# A minibinder against an NTF2 fold immunity protein

The target was an NTF2 fold immunity protein domain-containing protein from Pseudomonadota, possibly represented here by a single domain. Its site combined an exposed strand, neighboring helices and several loops.

Target sequence: MDEIELKAYLTERVLSFCTRWNSIENTLYTERTAEEDKLRQELPVAEFHYAKQTDWFTLLSEQIAPLFDDFCTDKPRIYGGKVRNSFGFPSKFNGCDHPLEVQITLKNKSRAEIYIKTNTKFEDEYLFIALKKADEWRIDSYKNRRYGNEKWSVQIL

The starting binder, 80 residues long: MRRRKTLRLIMEEKINIFGDELRLFVEEFLRKRGEEVDIYVKKGGVEIYYFYTDDNLIVFIARPNYITLYRFEYEEERER

The target's exposed strand ran from S86 to F89, with Y29, R32 and F57 on helices nearby, and the binder's first strand paired with it through backbone hydrogen bonds. Every structure, and every gain, loss or tie described here, was a computational estimate rather than a measurement. Each mutant was built on, and compared with, the best design so far, called the reference.

## The binder's periphery

The first mutant carried D55->E, in a binder loop where the aspartate had no lasting contact with the target. Computed binding went up, and this mutant became the reference. The glutamate found no partner either, although binder E13 gained a salt bridge with target K92. Any benefit was presumably indirect.

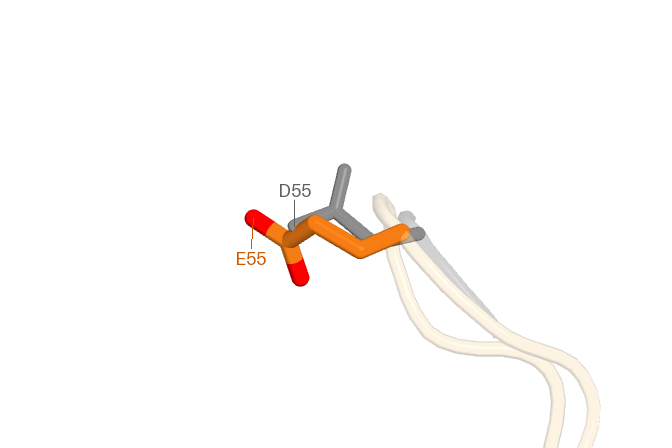
D55->E, with the old binder laid onto the new pose and no target residue near enough to draw; close-ups show old side chains in gray, new ones in orange and target residues in blue. Only one of the repeated predictions is pictured each time, with dashes for its possible hydrogen bonds; the text follows the consensus of the predictions, so the two can differ.

E75->L replaced a glutamate on the binder's fifth strand that did not engage the target. The mutant was predicted to bind more weakly and was dropped. Leucine also stayed clear of the target, so the contacts offered no explanation.

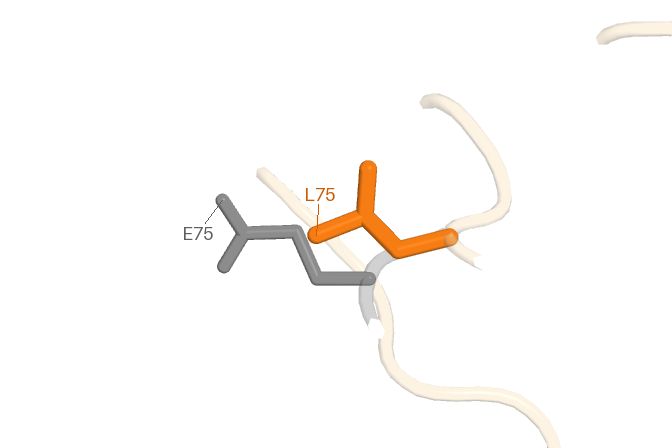
E75->L, with no target residue close enough to appear.

## The first strand and the loop after it

I10->M/F18->Y altered a first-strand isoleucine that rested on target F122 and a loop phenylalanine that lay against target R84. Predicted affinity was about the same, and the reference stood. The binder adopted a different pose, in which neither new residue kept hold of the target. A similar outcome evidently did not require a similar complex.

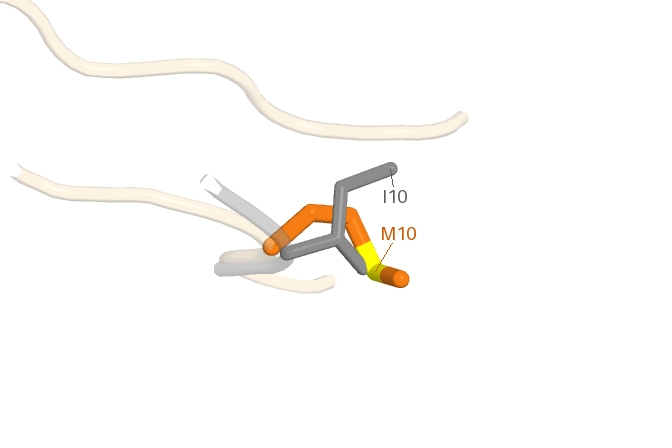
I10->M, with the old binder superimposed on the new pose and no target residue in range.

K14->F changed a first-strand lysine that packed against target R32, F57 and F87 and shared backbone hydrogen bonding with F87. Its positive charge sat close to that of R32. The calculation was roughly indifferent, and the substitution was not kept. Again the binder docked differently, leaving the phenylalanine without a steady partner, so this model said little about how a ring would fit the lysine's place.

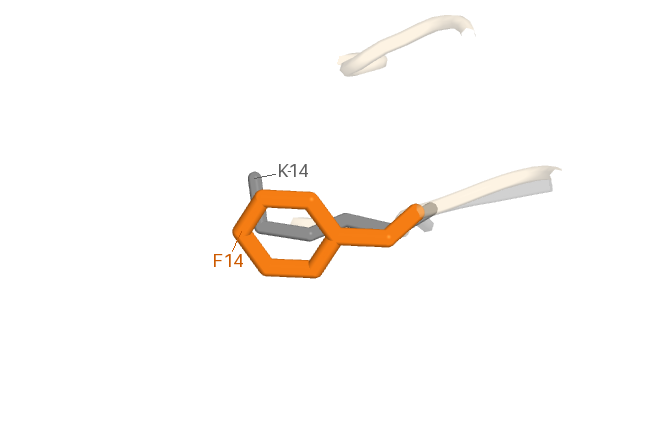
K14->F, with the old binder overlaid on the new pose and no target residue nearby.

In M11->R/F18->P, the outgoing binder residues were a methionine touching target P90 and the phenylalanine beside target R84. The predicted effect was positive, and both substitutions entered the reference. Binder R11 formed a salt bridge with target E25, hydrogen-bonded to the backbone of P90 and packed against G88 and P90, though it also approached the like charge of K92. Binder P18 only grazed R84.

Other contacts moved too: binder R8, I10 and E55 reached target Y147, R146 and N149, respectively, while binder E12, E13 and K14 each lost some packing. Arginine plausibly suited its position because it combines a long nonpolar stem with a charged, hydrogen-bonding tip. Neither substitution was tried alone, however, so the credit belonged to the pair.

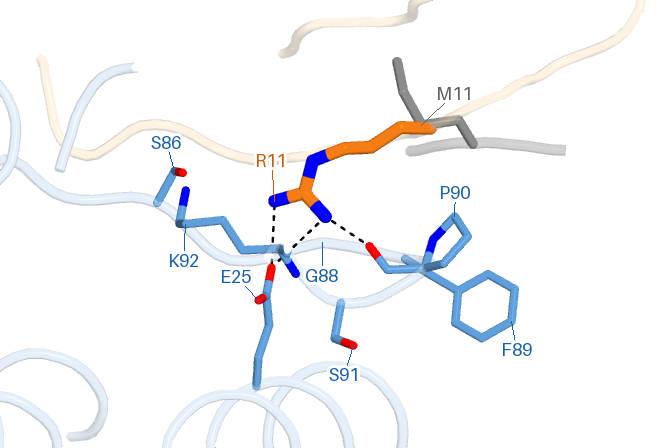
M11->R among target E25, S86, G88, F89, P90, S91 and K92.

## The fifth strand and the strand pairing

E73->R reversed the charge of a binder residue that packed against target F122 and Y147 and hydrogen-bonded to Y147. Computed binding hardly changed, and the glutamate stayed. Arginine retained only the packing on Y147, and binder R8 lost its own hydrogen bond to that tyrosine. These interactions apparently contributed little.

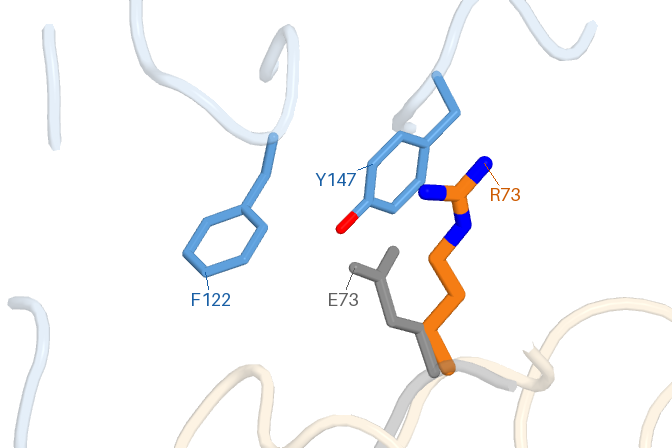
E73->R beside target F122 and Y147.

E13->L/N16->D changed two binder residues along the paired segment. E13 hydrogen-bonded to target S86. N16 packed against target F57 and R84, hydrogen-bonded to the backbone of V83 and paired its own backbone with N85. Predicted affinity was far lower, and the mutant was discarded. The pose was different, with neither replacement in stable contact. Leucine cannot make a side-chain hydrogen bond, and aspartate lacks the amide donor of asparagine. Either loss could have loosened the pairing, and this mutant could not separate them.

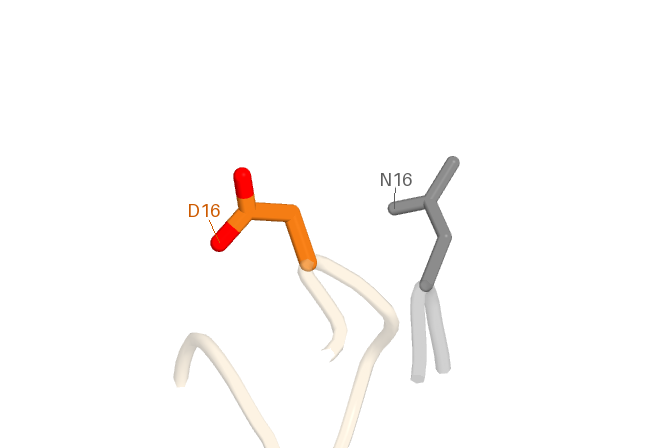
N16->D, with the old binder laid onto the new pose and no target residue within reach.

E75->L was then tested on the current reference, where the glutamate still had no steady target partner. This time the predicted effect was neutral, and the reference was retained. Leucine again made no lasting contact. It had helped in neither background, and the interface did not reveal why the two outcomes differed.

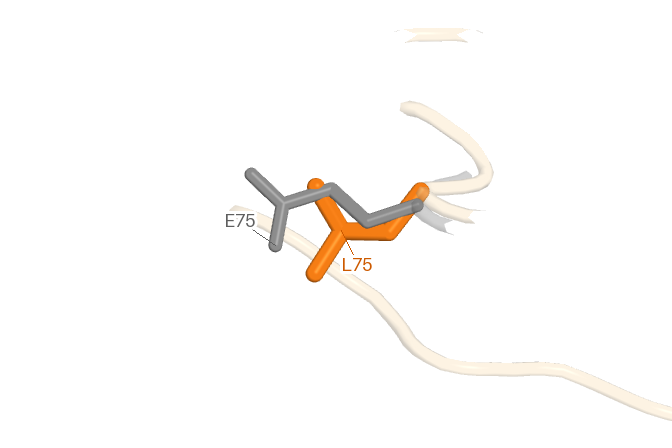
E75->L, with no target residue near enough to show.

N16->P returned to the binder asparagine that lay against target F57 and R84 and bonded to the backbones of V83 and N85. The calculation disfavored it, so asparagine remained. Proline packed against target F57, R84 and N85 but made neither hydrogen bond. It has no backbone NH and no side-chain amide, and packing alone probably could not compensate. Missing hydrogen-bond donors would also fit the earlier mutant containing aspartate here.

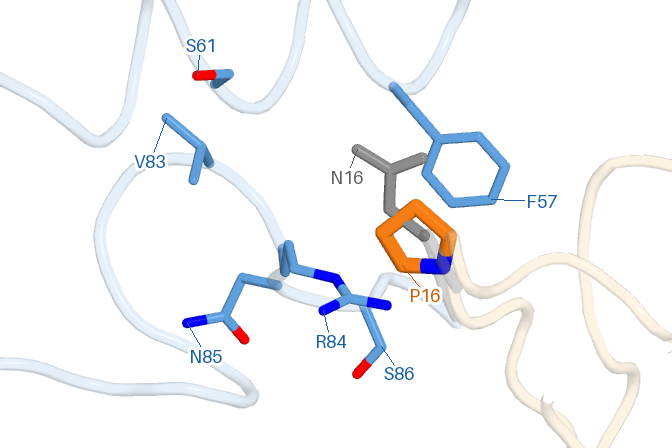
N16->P with target F57, S61, V83, R84, N85 and S86.

## Facing the target's helices

E12->D shortened a binder side chain that hydrogen-bonded to target Y29, at a position whose backbone paired with target F89. Computed binding went down sharply, and the substitution was rejected. Aspartate preserved the backbone pairing but lost the bond to Y29. The pose shifted, and binder R8, I10 and E73 lost contacts with target Y147, R146 and F122, respectively. Since the charge was unchanged, reach was the likely issue: a single methylene may have decided whether the carboxylate met the tyrosine hydroxyl.

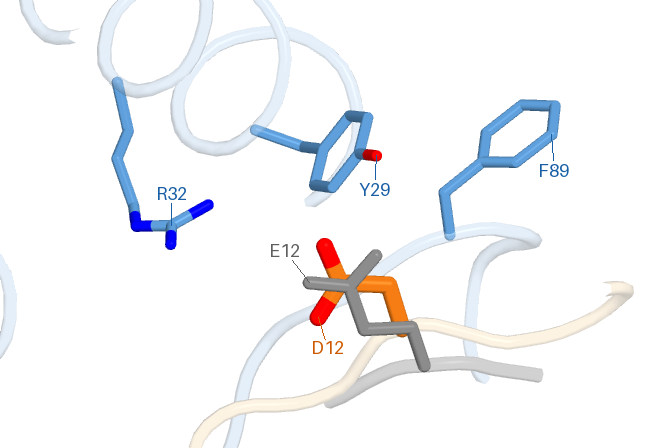
E12->D near target Y29, R32 and F89.

Y66->S removed a ring on the binder's fifth strand that packed against target F57. This mutant was predicted to bind more weakly and was set aside. Serine merely brushed target Q53. Binder K14 gained a salt bridge with target E36 and some packing, but binder N16 lost its backbone bond to target N85, and binder I15 came away from target S86. The tyrosine probably both covered F57 and helped keep the paired segment seated.

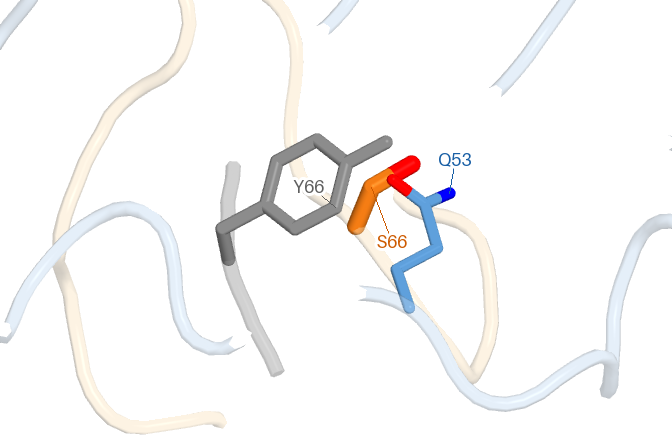
Y66->S near target Q53, with the old binder superimposed on the new pose.

K14->F was tried again, now with R11 and P18 in the binder. The lysine packed against target R32 and F57, close to the arginine's charge, and its backbone paired with target F87. Predicted affinity was higher, and the mutant became the reference. The phenylalanine kept the backbone pairing and nestled among target Y29, R32, F57 and F87. Elsewhere, binder E73 gained a salt bridge with target R146, while binder R8 and I10 let go of target Y147 and R146.

A neutral ring seemed well matched to this aromatic pocket, and it removed the repulsion with R32. Yet the same substitution had earlier been neutral, in a different pose. Its benefit therefore appeared to depend on the background, with R11 and P18 perhaps helping to hold the strand where the ring could enter the pocket.

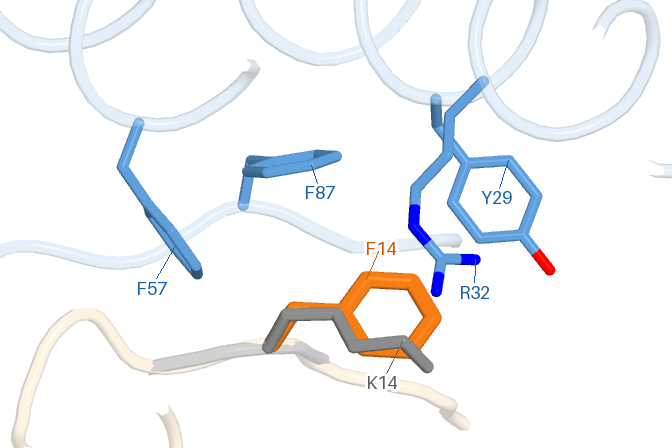
K14->F surrounded by target Y29, R32, F57 and F87.

## The binder's helix and the flanks of the site

F25->V reduced a side chain on the binder's helix that lay against both target Y79 and I156. The predicted effect was negative, so phenylalanine was kept. Valine still touched Y79 but no longer reached I156, suggesting that a large hydrophobic group was needed to span them. Contacts of binder E55 and E73 with target N149, F122 and R146 also disappeared.

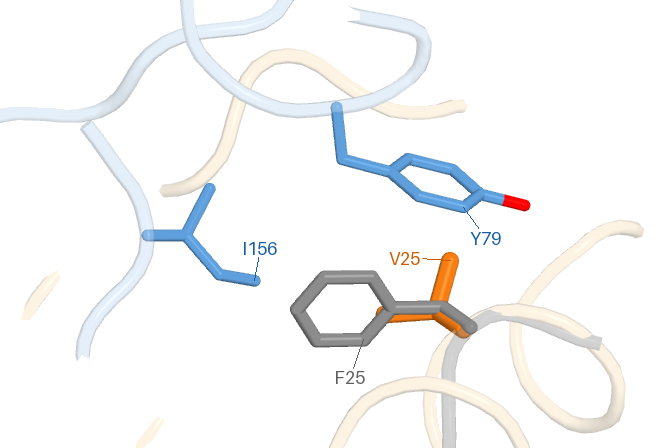
F25->V with target Y79 and I156.

E73->R was revisited in a reference where the binder glutamate formed salt bridges with target K121 and R146 and packed against F122. Predicted affinity stayed about level, and the substitution was not adopted. Arginine exchanged those contacts for packing on target Y147, while binder I10 regained target R146. The salt bridges may have been worth little, as exposed ones often are, or the new packing may have offset their loss.

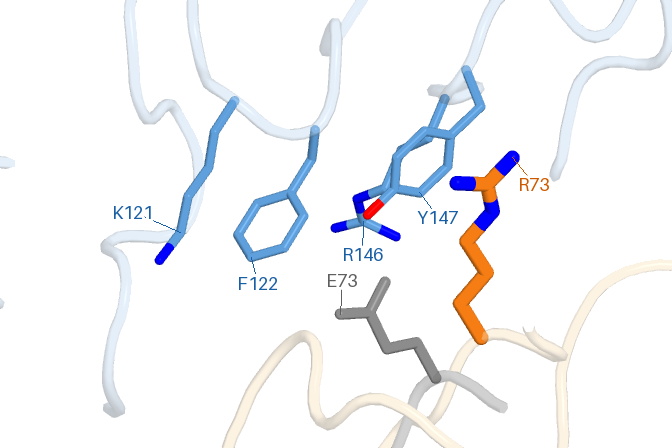
E73->R with target K121, F122, R146 and Y147.

G44->Y/E73->R combined that charge reversal, at the glutamate touching target K121, F122 and R146, with replacement of a binder loop glycine that had no stable contact. The calculation neither favored nor disfavored the pair, and the reference was unchanged. The tyrosine found no partner, and the arginine again leaned on target Y147. Extra aromatic surface apparently offered nothing where it did not meet the target.

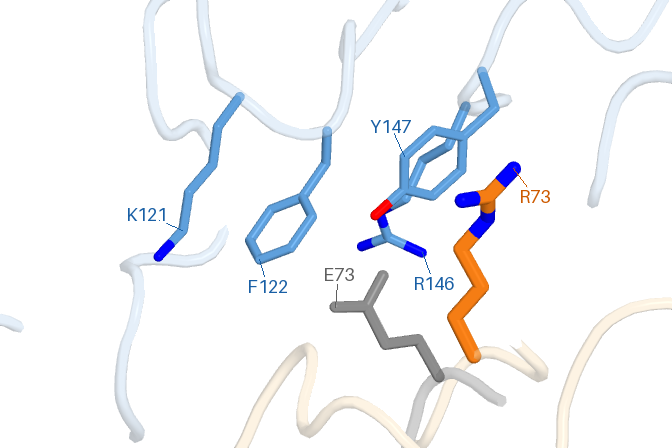
E73->R in the double mutant, shown with target K121, F122, R146 and Y147.

E21->A truncated a glutamate on the binder's helix that formed a salt bridge with target R84. Computed binding went down, and the glutamate was retained. Alanine made no steady contact and the pose shifted, separating binder F14 from target F57 and binder E13 from target K92. Unlike the salt bridges at binder position 73, this one seemed to help position the whole binder.

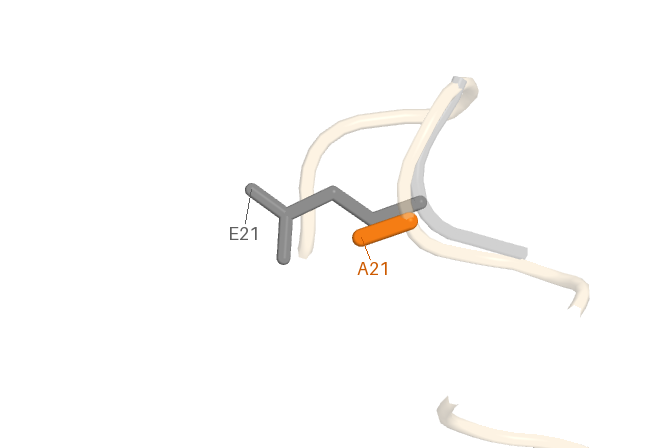
E21->A, with the old binder overlaid on the new pose and no target residue close enough to draw.

I17->L/N56->D changed a binder loop isoleucine resting on target Y79 and a fourth-strand asparagine that scarcely touched target R146. The predicted effect was negligible, and neither substitution was carried forward. Leucine packed against both target Y79 and R84, and aspartate formed a salt bridge with R146. The interface looked richer, but the cost of stripping water from the charges may have canceled the gain.

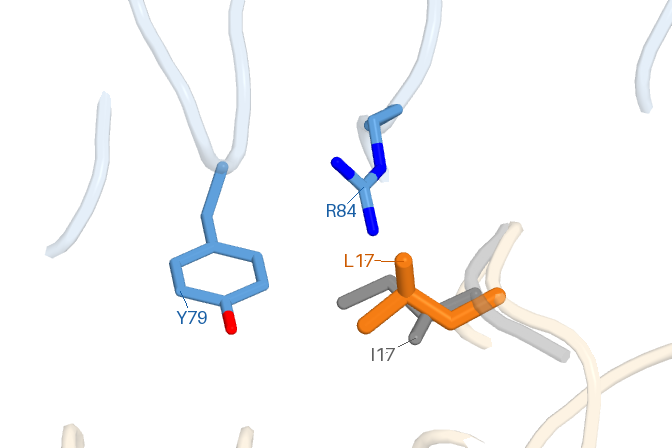
I17->L beside target Y79 and R84.

## What the target wants from a binder

The best design carried M11->R/K14->F/F18->P/D55->E. It had a confidently modelled interface and was predicted to bind far more tightly than the start.

Final sequence: MRRRKTLRLIREEFINIPGDELRLFVEEFLRKRGEEVDIYVKKGGVEIYYFYTDENLIVFIARPNYITLYRFEYEEERER

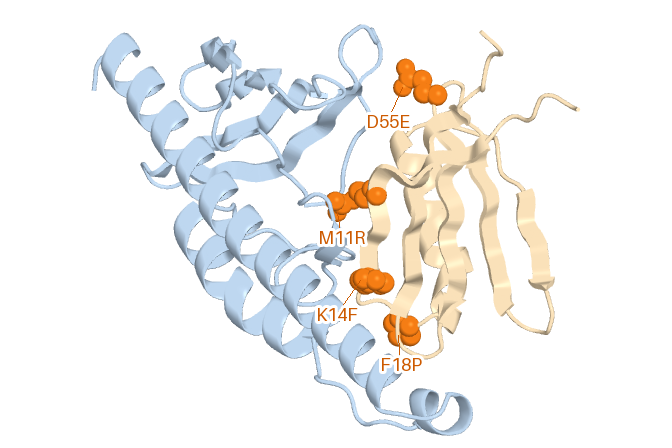
The final complex, with the target in pale blue, the binder in pale orange and side chains that differ from the start as orange spheres.

The predictions favored a binder strand paired along target N85 to F89 and secured by well-fitted side chains. Binder position 12 needed the reach of glutamate to meet target Y29, and position 16 did best with asparagine, bonded to the target backbone at V83 and N85. Arginine at binder position 11, facing target E25 and P90, was favored together with proline at 18. In that background, position 14 preferred phenylalanine in the pocket formed by target Y29, R32, F57 and F87.

Around the strand, the calculations favored large aromatic residues at binder position 66, against target F57, and at 25, spanning target Y79 and I156. They also favored an acid at binder position 21 for target R84, and glutamate at 55 for reasons that remained unclear. Binder position 73 tolerated either charge, and an added salt bridge to target R146 came with no net gain. The changes to avoid were shortening the side chains at binder positions 12, 21, 25 or 66 and removing hydrogen-bonding groups from the paired segment.